Nanobody mutations against the terminase small subunit of unclassified Caudoviricetes

Target sequence: MSMRGADRIKQERIRQVDEEGYDDQHDIGHQMQLIEAASVYMTLAVAQINGVSEREIKRAGHPKDAGAWPWGRNQYKPKDLIRNLERSGALIAAAIDAILLEQKKAEAIDELVALPDEAGVEAEDGN

Starting nanobody, numbered sequentially along the chain: DVQLQASGGGSVQAGGSLRLSCVASQNLSNFHNLGWYRQVPGSQRERVALIANFLISYAGSVEGRFTISRDNAKNSIYLQMNNLKPEDSAVYYCRAELLNSYWGQGTQVTVSS

Computed backbone of the complex, before any changes:
């Protein structure tokens, strides 16, 4: 049974957390970099649909030299079409998670401020 | 509509150089991919060079000899072709792509031994 696209992206997201430590705590506040890195892999995928091979991509210049890559040069790992799409999708998923976590923290603060003073409310730390 | 006008082809001896030009009727920023392709009669068009955002890539057979570039102010794409070989002889086409592909009319390059 072949794995479908959503499952492939999920497995790559899990791998990034398990093998590289890119969990929600690592990613919070870095959603721009996550989106930028995802865009790099998506650009590779478009080129590969147009016939550019993995070998040609590896011979090409590094995206950091063009100002497109947000991290260390060694973190850029171009692969075949499907792998590049999996990485792009997983990085987008990580960006969504980071944004949702920031929203959850903001909502927790708003809920705390909205509580009545007469109730003797103790502040709860939002996550 | 998008129009691409290719020029700069010609005849040259092996080891020589040529520079191909392609002028677009629209801003080059409107396209995701810009490239040069070539075709020998009876064969499929093959990709020679591509600009895709930050990525500049070349077919292995031309790596180190050809350079693709763009000039956004002139809406132009270029292919500098150095150390030409007889197997580089072909009709060269420029391409601009977003959802649809747009092709230049072609310019003949002939490299004699």
């Amino acid at each position: 049974m072949s794995m479908r696209g959503a499952d492939r992206i999920k497995q790559e997201r899990i791998r990034q957390v398990d093998e590289e430590g890119y969990d929600d705590q690592h990613d919070i506040g870095h959603q721009m970099q996550l989106i930028e890195a995802a865009s790099v892999y998506m650009t590779l995928a478009v080129a590969q649909i147009n016939g550019v091979s993995e070998r040609e991509i590896k011979r090409a210049g590094h995206p950091k030299d063009a100002g497109a890559w947000p991290w260390g040069r060694n973190q850029y790992k171009p692969k075949d079409l499907i792998r590049n799409l999996e990485r792009s999708g997983a990085l987008i998923a990580a960006a969504i998670d980071a944004i949702l976590l920031e929203q959850k923290k903001a909502e927790a603060i708003d809920e705390l401020v909205a509580l009545p003073d007469e109730a003797g409310v103790e502040a709860e730390d939002g996550n | 509509d998008v129009q691409l006008q290719a020029s700069g082809g010609g005849s040259v001896q092996a080891g020589g150089s040529l520079r191909l030009s392609c002028v677009a009727s629209q801003n080059l920023s409107n396209f995701h991919n810009l490239g040069w392709y070539r075709q020998v009669p009876g064969s499929q068009r093959e990709r020679v060079a591509l600009i895709a955002n930050f990525l500049i890539s070349y077919a292995g057979s031309v790596e180190g000899r050809f350079t693709i570039s763009r000039d956004n102010a002139k809406n132009s794409i270029y292919l500098q072709m150095n150390n030409l070989k007889p197997e580089d002889s072909a009709v060269y086409y420029c391409r601009a792509e977003l959802l649809n592909s747009y092709w230049g009319q072609g310019t003949q390059v002939t490299v004699s031994s």

All structures and mutation effects here come from computation, and none has been measured in an experiment.

1. The starting nanobody cannot be placed reliably on the target, so the contacts of its CDR2 residue L50 are unknown. What does L50F do? Prediction: Computed binding goes up sharply, and this mutant becomes the incumbent, the design on which further mutations are made. F50 rests against target A47, N50 and V52. In this background, the ring probably helps by covering a largely nonpolar patch.

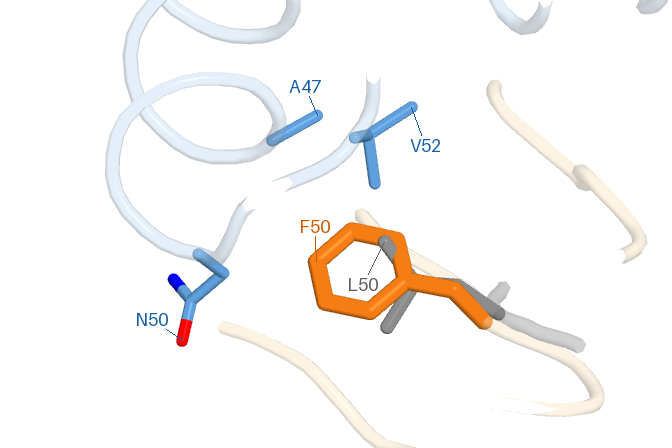
L50F beside target A47, N50 and V52, with the old side chain gray, the new one orange and target residues blue. Each close-up shows one of several predicted models, with close polar atoms joined by dashes; only those that persist from model to model count as bonds in the text.

2. Y58 in CDR2 makes a backbone hydrogen bond with target R59. How does Y58N fare? Prediction: It scores below the incumbent, so Y58 stays. The hydrogen bond survives, and binder E63 gains contact with target R59, so the contacts do not explain the decline.

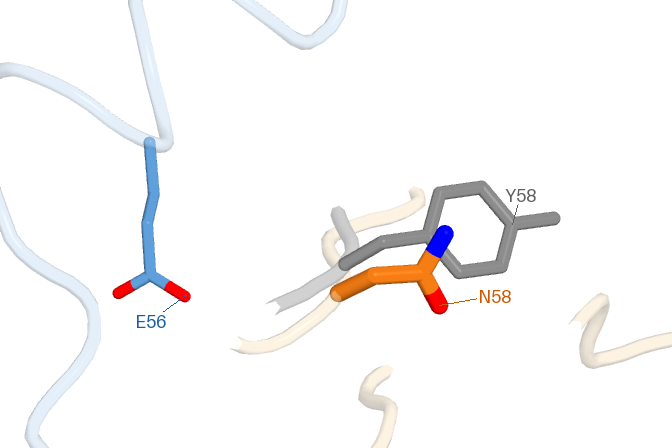
Y58N near target E56.

3. In CDR1, H32 has no stable target contact, while N33 grazes target V46 and N50. What follows from H32F/N33L? Prediction: Predicted affinity falls steeply, and neither mutation is kept. F32 meets target T43 and V46, and L33 also meets V46, but binder E97 loses its hydrogen bond to target N50. The added bulk may disturb the fit, though neither mutation is tested alone here.

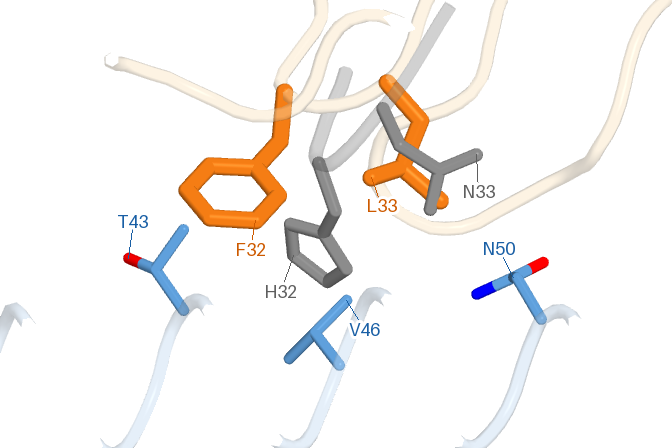
H32F/N33L with target T43, V46 and N50.

4. In CDR2, F54 lies against target V40, T43, L44, P63 and A68, and I56 brushes target A60. How does F54M/I56H compare? Prediction: The mutant is predicted to bind far worse and is dropped. It has no reliable placement. Taking the ring from a mostly hydrophobic pocket is a plausible cause, but I56H may contribute.

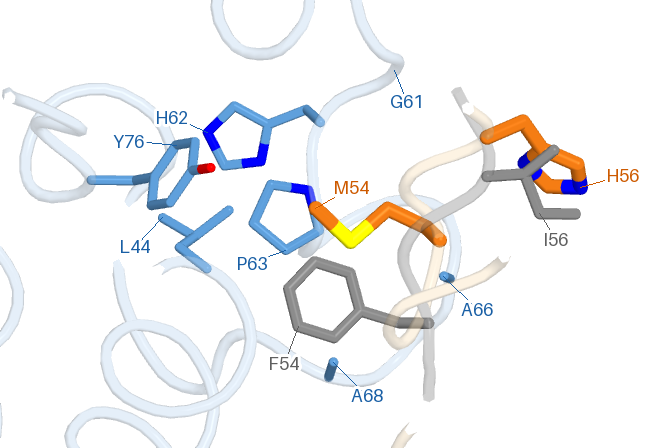
F54M/I56H with target residues including L44, P63, A66 and A68.

5. A52 in CDR2 only just reaches target T43. Does A52V make a difference? Prediction: Computed binding is essentially unchanged, and the incumbent stands. The valine contacts target T43, V46 and A47, and binder N53 gains a hydrogen bond to target T43. Loss of the bond between binder E97 and target N50 may offset these gains.

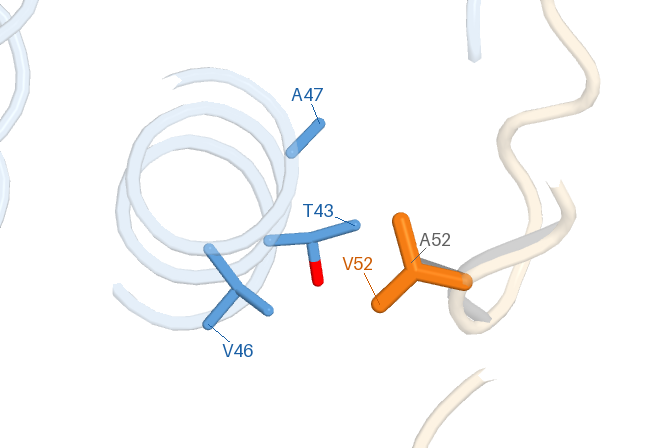
A52V with target T43, V46 and A47.

6. Binder A52 still grazes target T43, and F54 occupies the pocket of target V40, T43, L44, P63 and A68. What about A52V/F54W? Prediction: Predicted affinity rises, and both mutations join L50F in the incumbent. W54 keeps the same pocket partners, while the valine contacts and the exchange of hydrogen bonds match the previous mutant. Since A52V alone is neutral, the larger ring probably supplies the gain by filling the pocket more fully, perhaps with the valine's help.

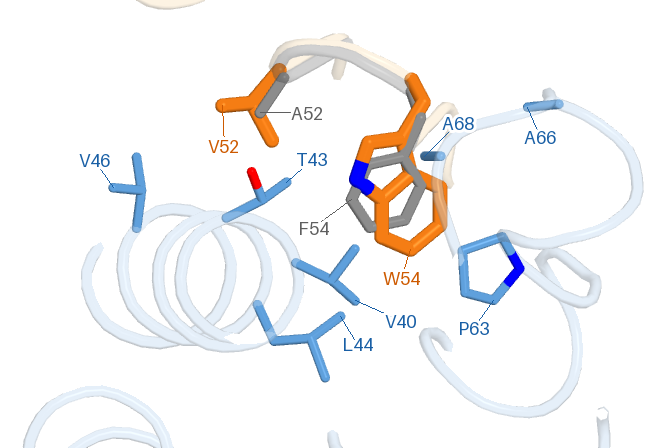
A52V/F54W with target residues including V40, T43, L44, V46 and P63.

7. Binder N33 skims target V46 and N50, F50 covers target A47, N50 and V52, and L55 in CDR2 lightly touches target T43, A47 and A60. What does N33Y/F50W/L55W do? Prediction: It scores far below the incumbent and is set aside. Y33 meets target N50, W50 meets target A47 and V52, and W55 meets target T43, L44, I57 and A60. Binder S57 reaches target A60, but W54 trades target L44 for A66, and Y58 loses its bond to target R59. So many large rings may push CDR2 out of position.

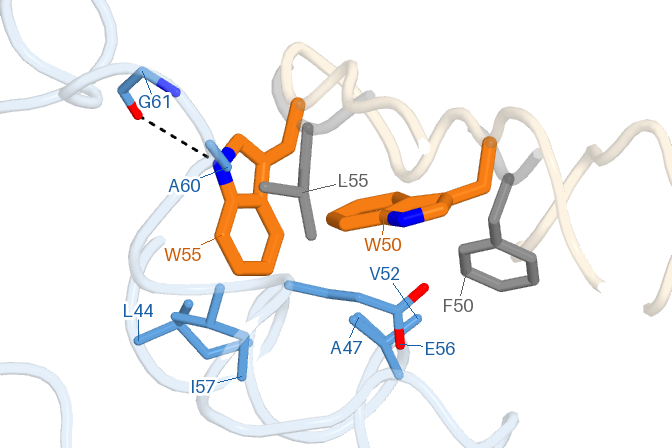
F50W and L55W with target residues including L44, A47, V52, I57 and A60.

8. Binder L55 has glancing contact with target T43, A47 and A60, as does E97 in CDR3 with target N50. How does L55V/E97M fare? Prediction: Computed binding goes down sharply, and the pair is discarded. V55 brushes target L44, A47, V52 and A60, while M97 has no lasting contact. Binder S57 gains a hydrogen bond to target E56, but N53 and Y58 lose theirs to target T43 and R59, suggesting an unfavorable shift of CDR2.

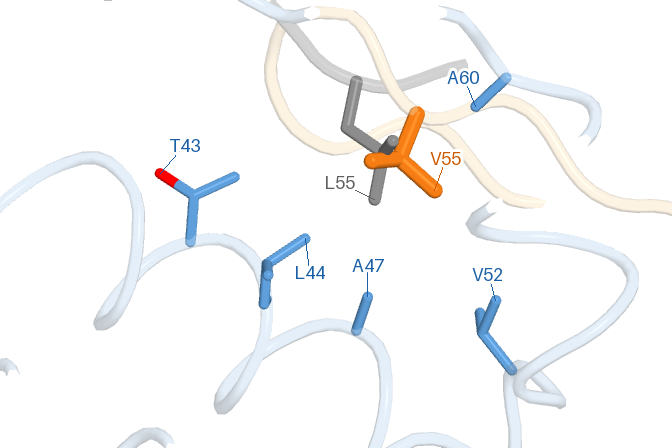
L55V with target T43, L44, A47, V52 and A60.

9. Binder N33 sits at the fringe of target V46 and N50. What does N33L do alone? Prediction: Predicted affinity holds about level, and the mutation is not adopted. L33 settles against target N50, but binder F50 loses target A47, and binder E63 loses a salt bridge with target R59. These changes may cancel. The result also casts suspicion on H32F in mutant 3, although the background differs.

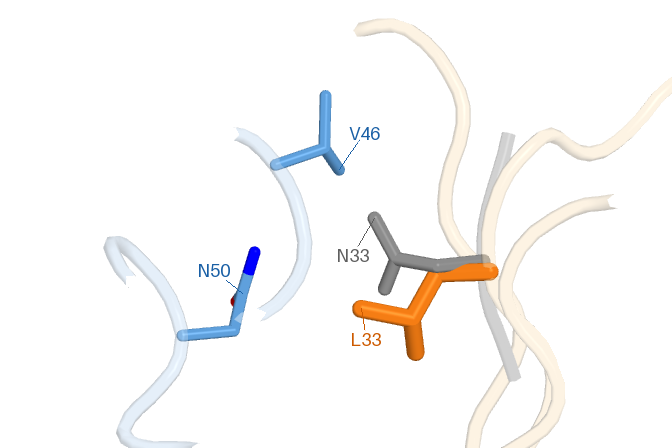
N33L beside target V46 and N50.

10. Binder F50 covers target A47, N50 and V52, N53 hydrogen-bonds to target T43, and W54 fills the pocket. How does F50L/N53G/W54F compare? Prediction: It scores about the same as the incumbent, which stays. L50 only grazes target N50 and V52, G53 has no stable contact, and F54 retains the pocket partners except target L44. The thinner contacts do not explain the tie. Binder V52 may make a ring at position 50 dispensable, since both reach target A47.

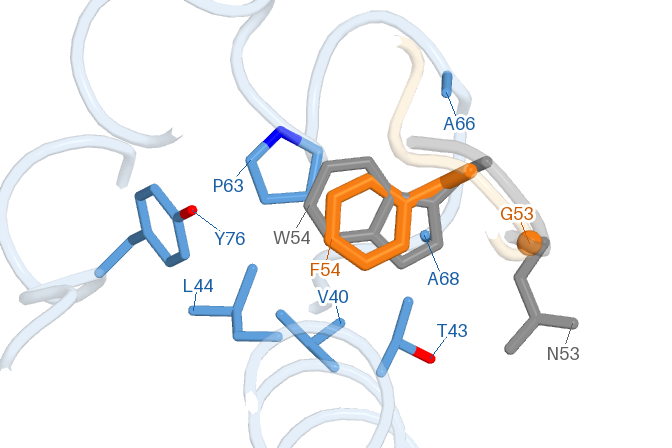
N53G and W54F with target residues including V40, T43, L44, P63 and A68.

11. L28 in CDR1 makes no consistent contact with the target. Does L28I matter? Prediction: Predicted affinity is lower, so L28 remains. I28 makes no consistent contact either, leaving no direct explanation. Branching closer to the backbone might alter the loop's shape.

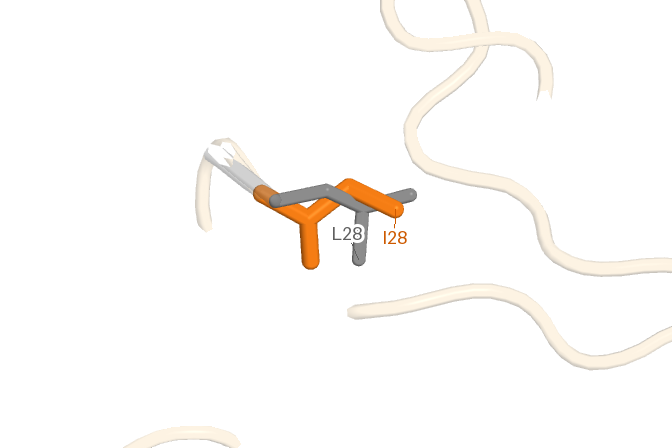
L28I, with no target residue close enough to draw.

12. Binder E97 only brushes target N50. What happens with E97G? Prediction: Computed binding hardly moves, and the incumbent is retained. G97 has no persistent target contact, suggesting that the glutamate contributes little in this background.

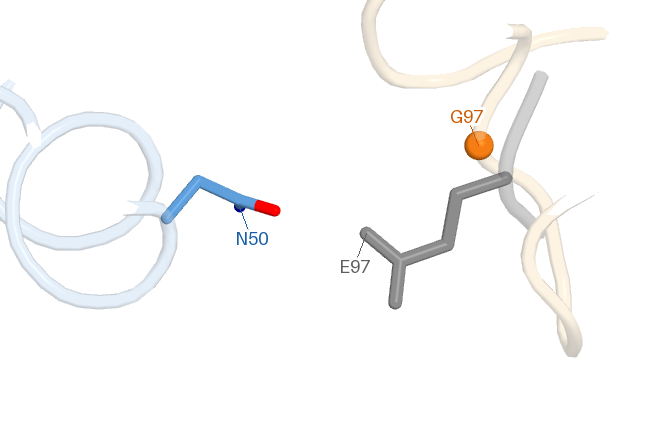
E97G near target N50.

13. Binder Y58 has its backbone hydrogen bond with target R59. How does Y58Q fare? Prediction: The mutant is predicted to bind much worse and is not kept. Q58 lacks that bond and merely skims target E56. Target N50 also loses its contact with binder F50 and its hydrogen bond from R95 in CDR3. Together with Y58N, this suggests that the tyrosine ring supports the binding surface in a way these amides cannot.

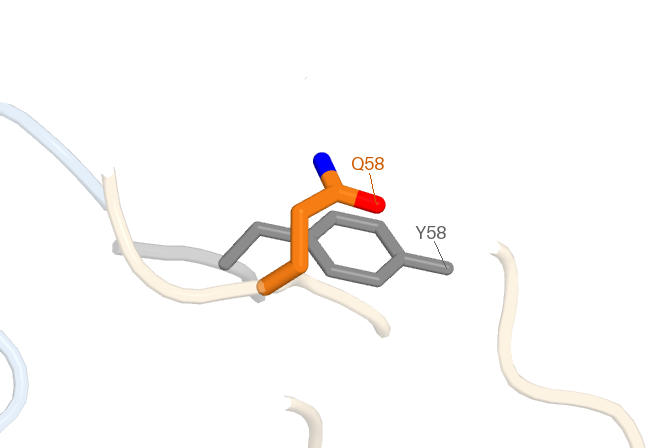
Y58Q, with no target residue near enough to show.

14. Binder F50 lies on target A47, N50 and V52, and W54 on target V40, T43, L44, P63 and A68. What does F50Y/W54L do? Prediction: Predicted affinity falls a long way, leaving the incumbent in place. No dependable binding arrangement emerges. Leucine may underfill the pocket, and the tyrosine hydroxyl may be costly to bury, but their effects cannot be separated.

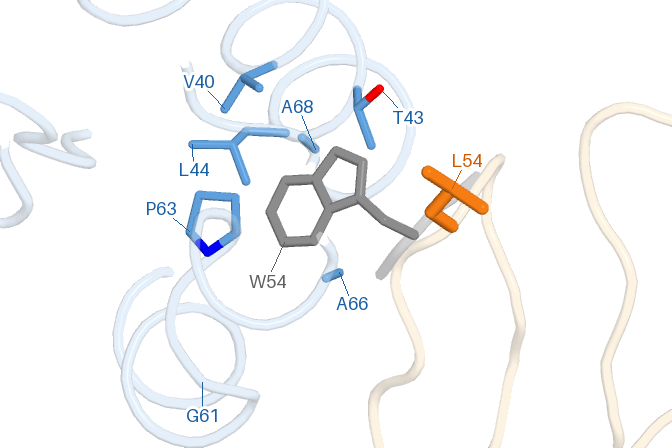
W54L overlaid on the incumbent's pose, with target residues including V40, T43, L44, P63 and A68.

15. Binder F50 contacts target A47, N50 and V52, while I56 grazes target A60. What follows from F50H/I56P? Prediction: This pair scores far below the incumbent and is dropped. The nanobody's position becomes uncertain. Histidine may be too polar for the patch, proline may distort CDR2, or both.

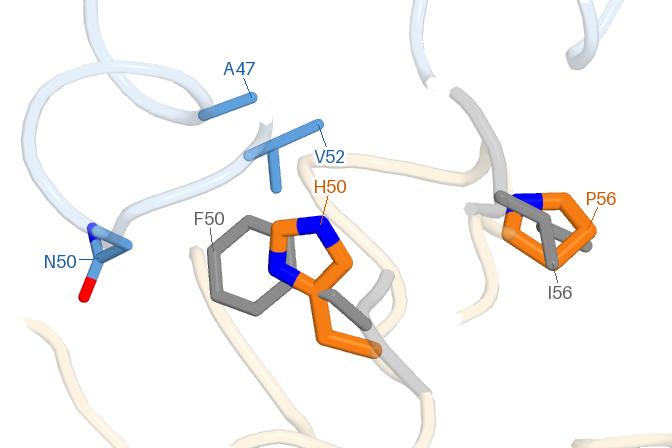
F50H/I56P overlaid on the incumbent's pose, with target A47, N50 and V52.

16. Binder N33 skims target V46 and N50, W54 occupies the pocket, and A59 in CDR2 lightly touches target E56 and R59. How does N33Q/W54L/A59K compare? Prediction: Computed binding goes down steeply, and none of the mutations is kept. The complex cannot be modelled with confidence. Every mutant lacking an aromatic residue at position 54 shares this fate, which implicates W54L without isolating it.

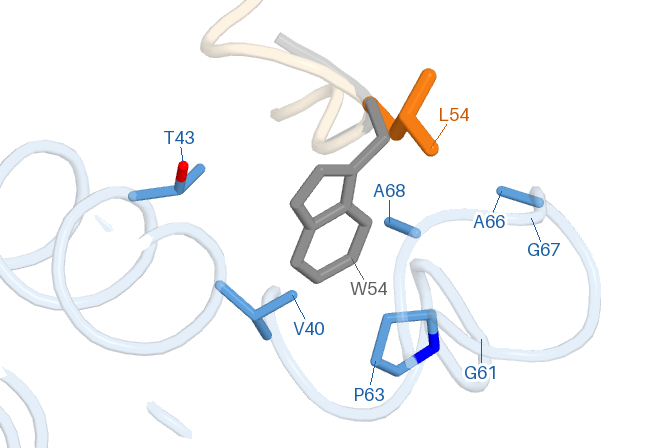
W54L with target residues including V40, T43, P63 and A68.

17. N30 in CDR1 has no stable target contact, N33 brushes target V46 and N50, and F50 covers target A47, N50 and V52. What does N30L/N33L/F50L do? Prediction: Predicted affinity is higher, and this mutant becomes the incumbent. L30 makes no lasting contact, L33 rests against target N50, and L50 only grazes target N50 and V52. Binder E63 loses its salt bridge with target R59. These contacts do not account for the gain. N33L alone is neutral, so the other mutations or the combination presumably matter.

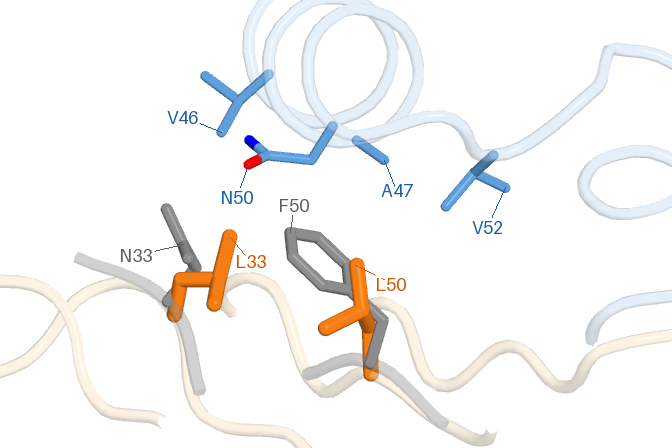
N33L and F50L with target V46, A47, N50 and V52.

The best design overall carries N30L/N33L/A52V/F54W, with position 50 back to leucine. It is predicted to bind far better than the starting nanobody, through a confidently modelled interface.

Final sequence: DVQLQASGGGSVQAGGSLRLSCVASQNLSLFHLLGWYRQVPGSQRERVALIVNWLISYAGSVEGRFTISRDNAKNSIYLQMNNLKPEDSAVYYCRAELLNSYWGQGTQVTVSS

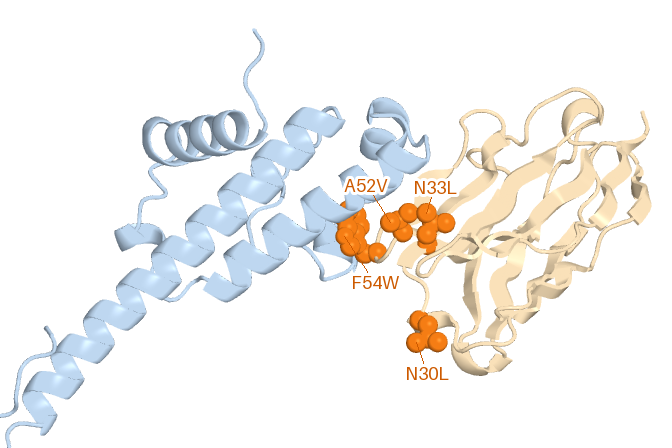
The final complex, with the target pale blue, the binder pale orange and side chains that differ from the start as orange spheres.

Against this target, the predictions favor a hydrophobic CDR2 core. Binder position 54 wants an aromatic side chain, preferably tryptophan, for the pocket of target V40, T43, L44, P63 and A68. Beside it, a compact valine at position 52 covers target T43, V46 and A47, and leucine at position 33 meets target N50, although neither raises predicted affinity alone. With binder V52 present, position 50 can be phenylalanine or leucine.

Polar contacts border this core. Framework R47 forms a salt bridge with target E56, hydrogen-bonds to the backbone of target G51 and leans on target V52, while binder R95 hydrogen-bonds to target N50. Neither arginine is tested by mutation. Binder N53 hydrogen-bonds to target T43 but appears replaceable.

The predictions also favor keeping binder L28 and Y58. They disfavor combinations that remove the ring at position 54, crowd large aromatics into positions 32, 33, 50 and 55, put polar rings at position 50, or replace L55 or I56, though the individual costs within those combinations remain unresolved.